# Designing an antibody Fv against NrdH-redoxin

Target, NrdH-redoxin: MSGESGTLVVYTTTHCSDCRLAKAVLAETGTPYRHVNLDESPEAAATVMALNGGYRSVPTLVFPDGRVLVEPSRRELLEALKTMQRGA

Starting Fv, numbered sequentially along each chain: VH: EVQLVESGGGLVQPGGSLRLSCAASGFTISNSMMHWVRQAPGKGLEWVASIVVSGGATSYADSVKGRFTISADTSKNTAYLQMNSLRAEDTAVYYCARRGIDTEDDDVRRELGKMYWGQGTLVTVSS VL: DIQMTQSPSSLSASVGDRVTITCRASQSVKDRLAWYQQKPGKAPKLLIYSASSLESGVPSRFSGSRSGTDFTLTISSLQPEDFATYYCQQRLIVPWTFGQGTKVEIK

Predicted starting complex, target first:
Amino acid sequence: MSGESGTLVVYTTTHCSDCRLAKAVLAETGTPYRHVNLDESPEAAATVMALNGGYRSVPTLVFPDGRVLVEPSRRELLEALKTMQRGA
Amino acid sequence: EVQLVESGGGLVQPGGSLRLSCAASGFTISNSMMHWVRQAPGKGLEWVASIVVSGGATSYADSVKGRFTISADTSKNTAYLQMNSLRAEDTAVYYCARRGIDTEDDDVRRELGKMYWGQGTLVTVSS
Amino acid sequence: DIQMTQSPSSLSASVGDRVTITCRASQSVKDRLAWYQQKPGKAPKLLIYSASSLESGVPSRFSGSRSGTDFTLTISSLQPEDFATYYCQQRLIVPWTFGQGTKVEIK
Repeated sequence: MSGESGTLVVYTTTHCSDCRLAKAVLAETGTPYRHVNLDESPEAAATVMALNGGYRSVPTLVFPDGRVLVEPSRRELLEALKTMQRGA
Repeated sequence: EVQLVESGGGLVQPGGSLRLSCAASGFTISNSMMHWVRQAPGKGLEWVASIVVSGGATSYADSVKGRFTISADTSKNTAYLQMNSLRAEDTAVYYCARRGIDTEDDDVRRELGKMYWGQGTLVTVSS
Repeated sequence: DIQMTQSPSSLSASVGDRVTITCRASQSVKDRLAWYQQKPGKAPKLLIYSASSLESGVPSRFSGSRSGTDFTLTISSLQPEDFATYYCQQRLIVPWTFGQGTKVEIK
């Protein structure tokens, strides 16, 4: 979780095509988010590994309500965003 | 060879506290993700808590959040579970388990799914 | 939370039988699925990780497979030491939930 309650956090690495696709979905839906690059933060890498069982999987998205998506499909991400906008 | 030895279980009254220890040998926990998993008598397995030791990042099951704290002491090669405000439903055998962490090395990544378990320690919460 | 539904809850089989246990995830868990064997009074023993990778020292009669959100553990020819309870666990995202278990009993 970021220090900003109510903000989606997106963990990425520098060379990650799936991360670019996730960011495109967020842009298309007008969803604000905080971007964290694991290549720039060992602390963030540990956080991601704690969420998904030791893997540095990206993209990893942490929703304000605590839900976590790991390497989601476009469909999975759109569904999660709909739920967040309704009750987040 | 990898070994995990849990200790610290016992009988405790509701509202009480216990600290479980998981002493590791055959590897250095600093490069590990350590877990606690519990099993109530006659029931299935429930993940409880995890720590990425090198970064200190933790995660907890909702049923224990705010009451249990996982920690690690690399100088003793030991992970801990501090259990406070214990309830009858916390009665279980508590297992310690270890996984490696992702270093982006292909050989390490192929082995990340592997997991070692201790023998468990019984915690009984009863009046 | 991702729910893991195992079937059957129990089964009876004879030595030499082919045994199949299934586990369904309520949403995609990718290949982040493990299978465990547990005998009474013992810790779980990892059999299969990453849906289909066999753990070191586990006999080759054990195999795992995935079709979407459906996962299968197969024992090709059941041996006396294989009578146990088997659990699946998803390991994609917290909380890392287990199936409820399948008890394999001697017929």

All structures and binding effects here are computed rather than measured, reflecting a prediction model's judgment of the interface.

## Around target Asn52 and Ala46

Q: In the starting design, light-chain Arg32 lies against target Tyr55 and hydrogen-bonds to Ser57, while light-chain Arg91 grazes target Asn52. What do R32F and R91T do together?

A: Predicted affinity is far lower, and the starting design remains the running best. The model cannot place this candidate reliably, so its contacts are unknown. Phenylalanine cannot supply arginine's hydrogen bond, which may matter, but either change could be responsible.

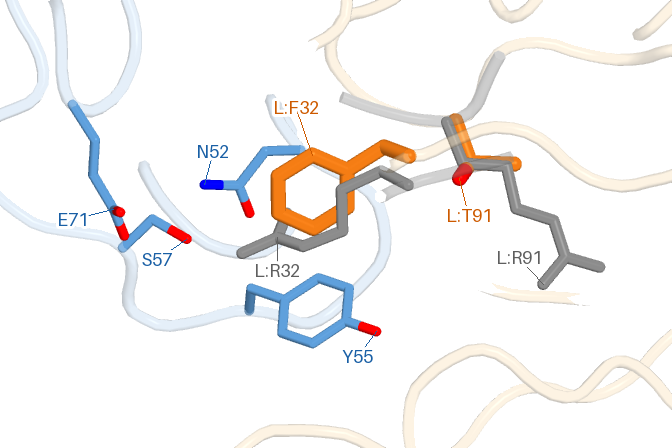
Light-chain R32F and R91T near target Asn52, Tyr55, Ser57 and Glu71, with old side chains gray, new ones orange and target residues blue. The close-ups each come from a single predicted structure, whose polar contacts are dashed; a bond that most other predictions lack is treated as absent in the text.

Q: Heavy-chain Ser54, in CDR-H2, makes no consistent contact with the target. How does S54R fare?

A: Predicted affinity is about the same, and the change is not kept. The arginine only brushes target Ala46, whose methyl group offers no partner for a charge.

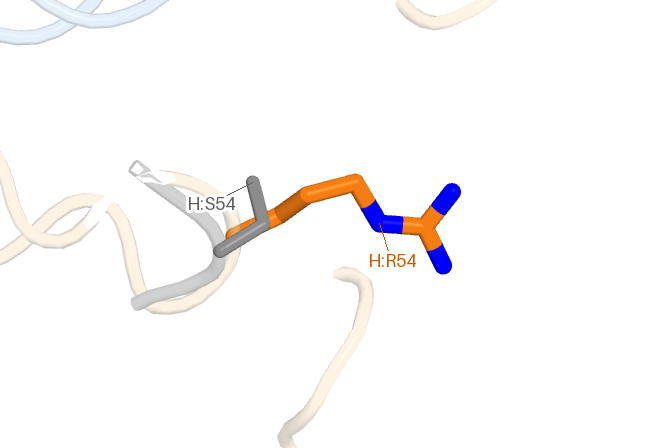
Heavy-chain S54R, with no target residue near enough to draw.

Q: What happens when light-chain Arg91, in CDR-L3 at the edge of target Asn52, is changed alone with R91N?

A: The change is predicted to stabilize the complex, and this candidate becomes the running best. The asparagine only skims target Asn52 and Gly53. Elsewhere, heavy-chain Ile101 gains contact with target Gly54, and the heavy-chain Gly113 backbone hydrogen-bonds to target Tyr55, while heavy-chain Arg99 and Asp102 lose hydrogen bonds to the target backbone at Gly53 and Arg56, respectively. A smaller, neutral side chain may let neighboring loops settle better.

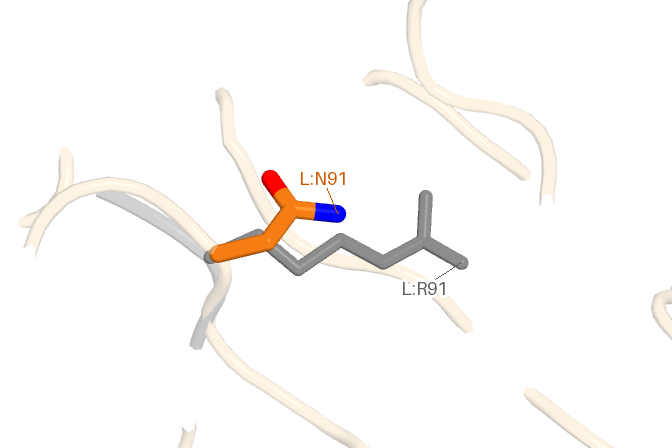
Light-chain R91N, with no target residue within drawing range.

## The target's Gly53 to Ser57 loop and its flanks

Q: Heavy-chain Asp102, in CDR-H3, shares a backbone hydrogen bond with target Gly54 and rests against Tyr55 and Arg56. What follows from D102N?

A: The candidate is less likely to bind than the running best, by the model. Asn102 has no lasting target contact, and heavy-chain Arg99, Ile101 and Gly113 also lose contacts with this loop. Since the two side chains are similar in size, aspartate's negative charge near target Arg56 probably helps position CDR-H3.

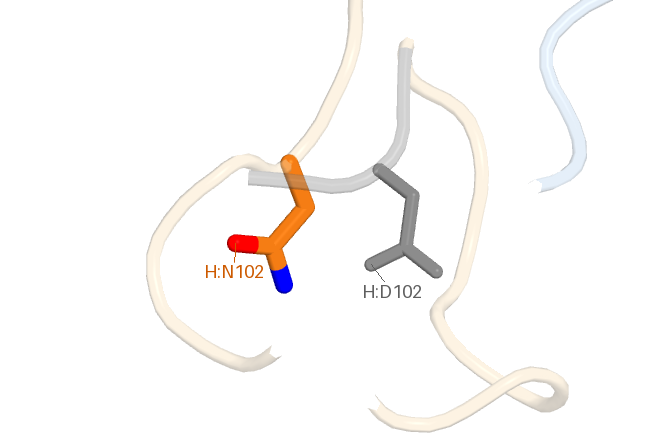
Heavy-chain D102N, with the old binder laid onto the new pose and no target residue close enough to show.

Q: Light-chain Arg32, in CDR-L1, now hydrogen-bonds to the target Asn52 backbone as well as Ser57, and leans on Tyr55, which light-chain Ser50 grazes. What is the effect of R32L with S50P?

A: The pair is computed to be unfavorable. Leu32 scarcely reaches target Tyr55, and Pro50 makes no steady contact. Tyr55 trades its hydrogen bond with heavy-chain Gly113 for one with light-chain Tyr49, and light-chain Lys30 stops packing against target Glu71. Losing arginine's hydrogen bonds is a plausible cause, though proline may contribute.

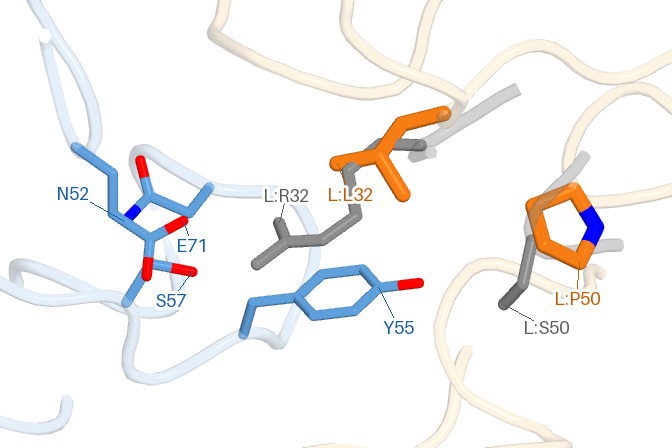
Light-chain R32L and S50P with target Asn52, Tyr55, Ser57 and Glu71.

Q: Heavy-chain Asp102 contacts target Gly54 through Arg56, and heavy-chain Leu112 sits against target Gly54 and Tyr55. How does D102G with L112Y compare?

A: It is strongly disfavored by the calculation, and no dependable arrangement of the complex emerges. Glycine may loosen CDR-H3 while removing its nearby charge, or tyrosine may crowd the target loop. The effects cannot be separated.

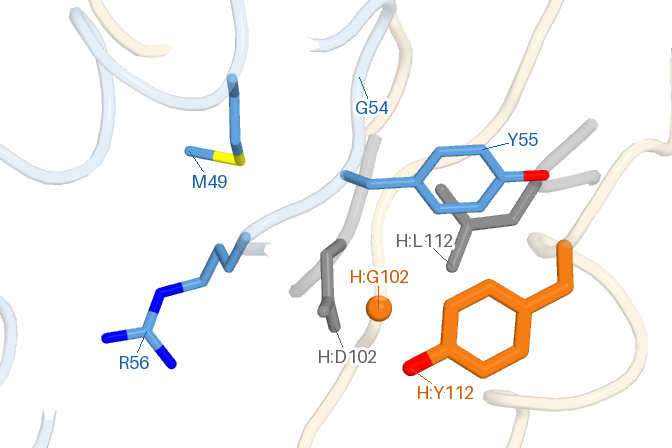
Heavy-chain D102G and L112Y with target Met49, Gly54, Tyr55 and Arg56.

Q: Light-chain Ser50 lightly touches target Tyr55, while light-chain Val94 nestles against target Leu51, their backbones hydrogen-bonded. What about S50R with V94E?

A: These changes are predicted to destabilize the complex greatly, leaving no trustworthy contacts to inspect. A negative charge beside hydrophobic Leu51 could be costly, as could a bulky arginine near Tyr55.

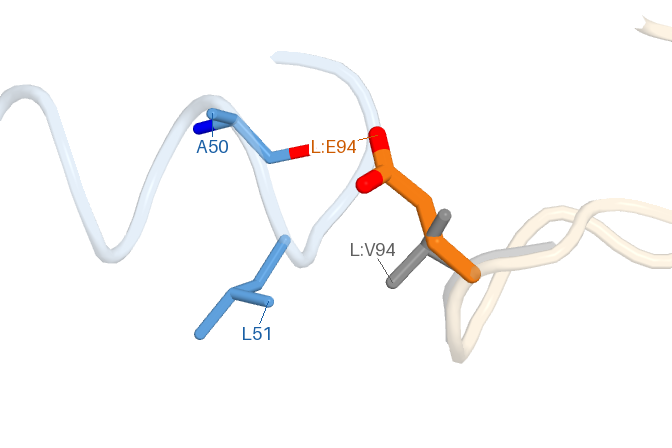
Light-chain V94E with target Ala50 and Leu51.

Q: Light-chain Lys30 lies along target Glu71 and hydrogen-bonds to its backbone, while light-chain Arg32 engages target Asn52, Tyr55 and Ser57. What comes of K30Y with R32S?

A: By the model, this candidate is far less likely to bind, and its position on the target is uncertain. CDR-L1 gives up two long, positively charged hydrogen-bond donors, which may explain the result, though neither change is tested alone.

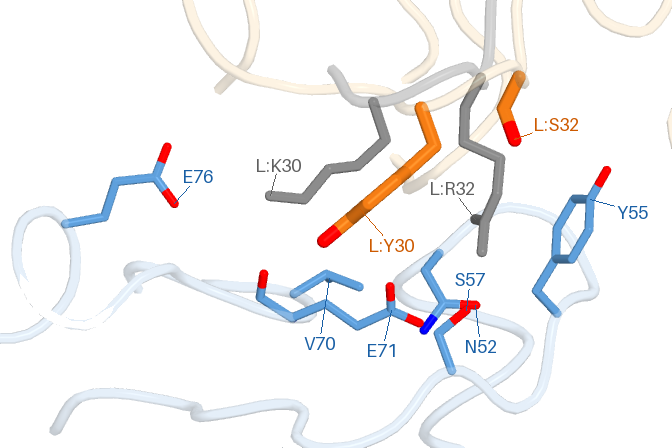
Light-chain K30Y and R32S laid onto the earlier design's pose, with target Asn52, Tyr55, Ser57, Val70, Glu71 and Glu76.

Q: How does light-chain R32K alone fare, given arginine's contacts with target Asn52, Tyr55 and Ser57?

A: Predicted affinity is lower. Lysine still rests against Tyr55 but makes neither hydrogen bond. Positive charge alone appears insufficient: arginine's branched guanidinium group can bridge two partners where lysine's single amine apparently cannot.

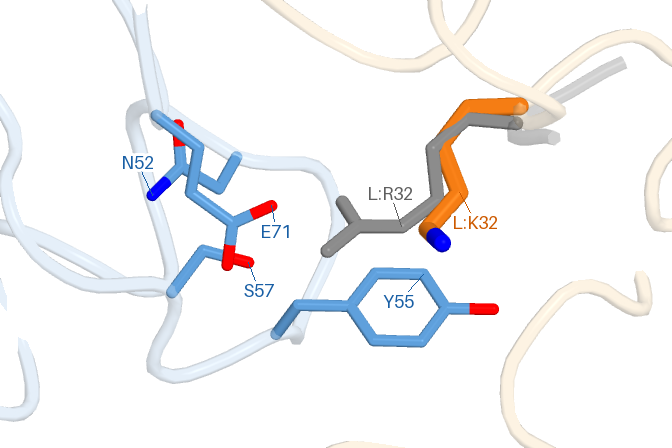
Light-chain R32K with target Asn52, Tyr55, Ser57 and Glu71.

## CDR-L3 against target Leu51 and Val70

Q: Light-chain Trp96 covers target Leu51, Asn52 and Gly53, and light-chain Arg32 bridges target Asn52 and Ser57 beside Tyr55. What do R32T and W96H do?

A: The calculation disfavors them. Thr32 keeps only the Tyr55 contact, His96 exchanges tryptophan's packing for a hydrogen bond to the Leu51 backbone, and heavy-chain Gly113 loses its bond to Tyr55. The new bond probably cannot offset these losses, though each change's share is unknown.

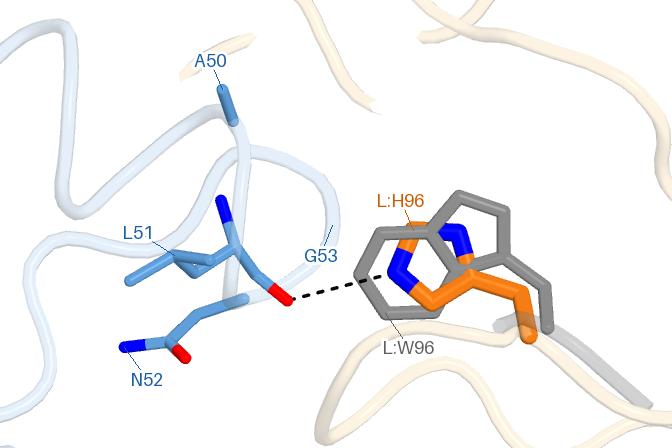
Light-chain W96H with target Ala50, Leu51, Asn52 and Gly53.

Q: Light-chain Val94 meets target Leu51 through both packing and a backbone hydrogen bond. What is the result of V94A?

A: It is computed to be roughly neutral, and valine stays. Alanine loses the packing but retains the hydrogen bond, suggesting that valine's extra bulk contributes little.

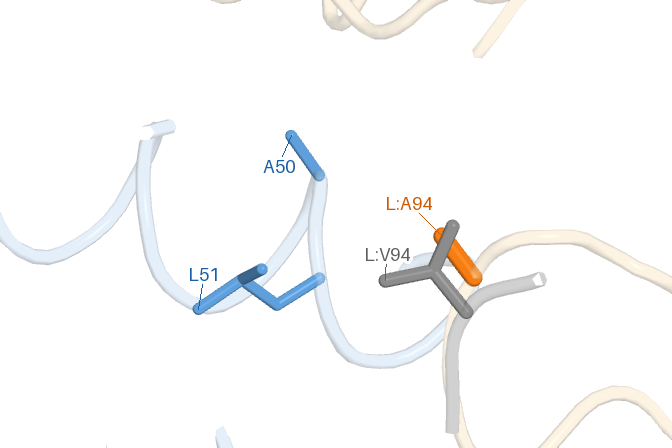
Light-chain V94A with target Ala50 and Leu51.

Q: What if light-chain Trp96, lying over target Leu51, Asn52 and Gly53, undergoes W96F?

A: Predicted affinity is higher, and W96F joins R91N in the running best. Phenylalanine touches the same residues, so the contacts do not explain the gain. Its smaller nonpolar ring may fit the end of this helix more comfortably.

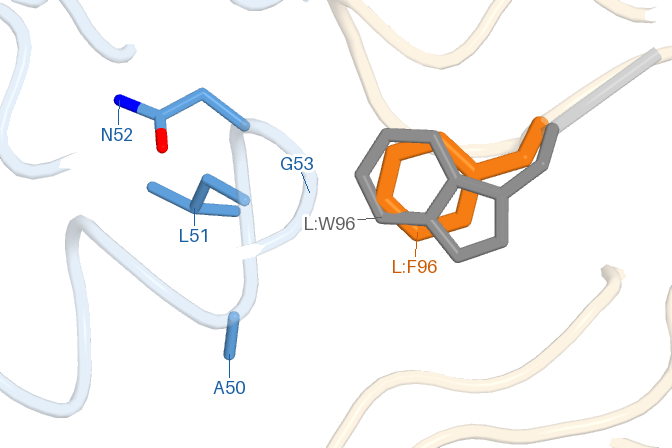
Light-chain W96F with target Ala50, Leu51, Asn52 and Gly53.

Q: Heavy-chain Arg99 rests on target Gly53, and light-chain Leu92 on target Val70. How do R99T and L92F perform together?

A: The pair is favored by the calculation, and both are carried forward. Thr99 makes no consistent target contact, Phe92 remains against Val70, and heavy-chain Ile101 loses contact with target Gly54. The aromatic ring may cover the hydrophobic strand better, or removing arginine may ease the cost of burying a charge. Neither change can take the credit alone.

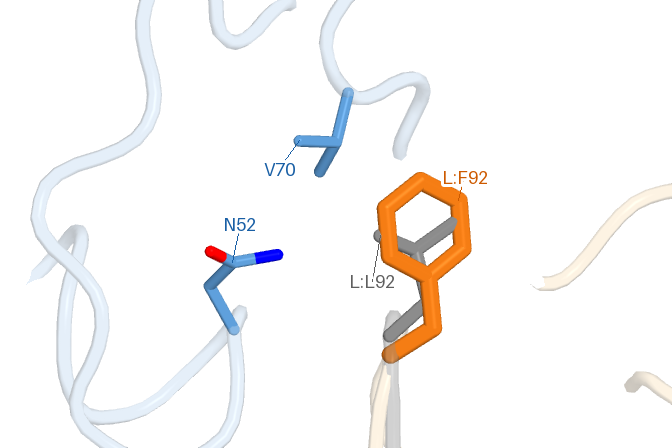
Light-chain L92F with target Asn52 and Val70.

## CDR-H2 along the target helix

Q: Heavy-chain Ala57 sits against target Ala46. What does A57P do?

A: The candidate is about as likely to bind as the running best, by the model, and is not adopted. Proline also reaches target Thr47 and Ala50, and heavy-chain Met33 gains target Gly54. Broader contact evidently need not raise predicted affinity.

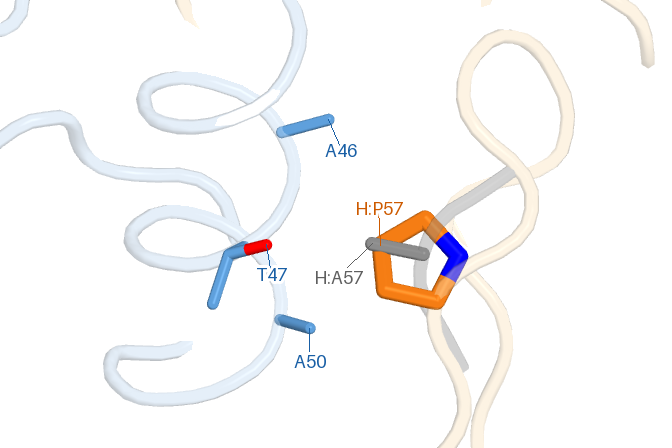
Heavy-chain A57P with target Ala46, Thr47 and Ala50.

Q: Heavy-chain Thr58 just brushes target Ala50. What is the effect of T58D?

A: Predicted affinity is essentially unchanged, so threonine stays. Aspartate has no steady target contact, suggesting that this position is peripheral.

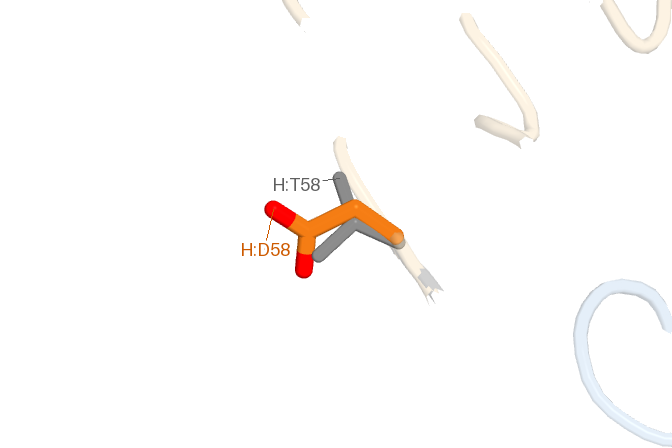
Heavy-chain T58D, with no target residue near enough to show.

## The whole interface

The overall best design carries light-chain R91N, L92F and W96F with heavy-chain R99T, and its predicted affinity is far higher than the starting design's.

Its sequence: VH: EVQLVESGGGLVQPGGSLRLSCAASGFTISNSMMHWVRQAPGKGLEWVASIVVSGGATSYADSVKGRFTISADTSKNTAYLQMNSLRAEDTAVYYCARTGIDTEDDDVRRELGKMYWGQGTLVTVSS VL: DIQMTQSPSSLSASVGDRVTITCRASQSVKDRLAWYQQKPGKAPKLLIYSASSLESGVPSRFSGSRSGTDFTLTISSLQPEDFATYYCQQNFIVPFTFGQGTKVEIK

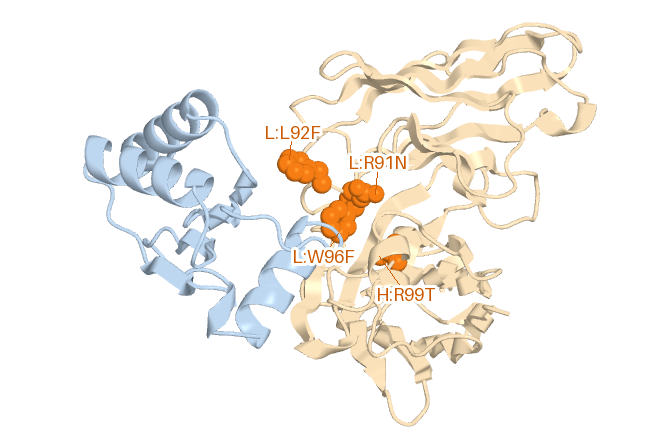
The final complex, with the target pale blue, the binder pale orange and side chains that differ from the start as orange spheres.

Around the target's Gly53 to Ser57 loop, the predictions favor specific polar side chains: arginine at light-chain 32 to hydrogen-bond with target Asn52 and Ser57, and aspartate at heavy-chain 102 beside target Arg56. In the modelled complex, heavy-chain Leu112 also covers this loop, and light-chain Lys30 bonds to the target Glu71 backbone.

Elsewhere they favor mostly nonpolar contact. Light-chain Phe96 and heavy-chain Met33, Val52, Ala57 and Ile101 line the target helix, while light-chain Phe92 and Ile93 meet the strand around target Val70. Valine or alanine at light-chain 94 preserves the backbone bond to target Leu51, and asparagine is preferred over arginine at light-chain 91.

The predictions argue against replacing light-chain Arg32, even with lysine, or neutralizing heavy-chain Asp102. A charge beside target Leu51 is also suspect, though that evidence comes only from a paired change.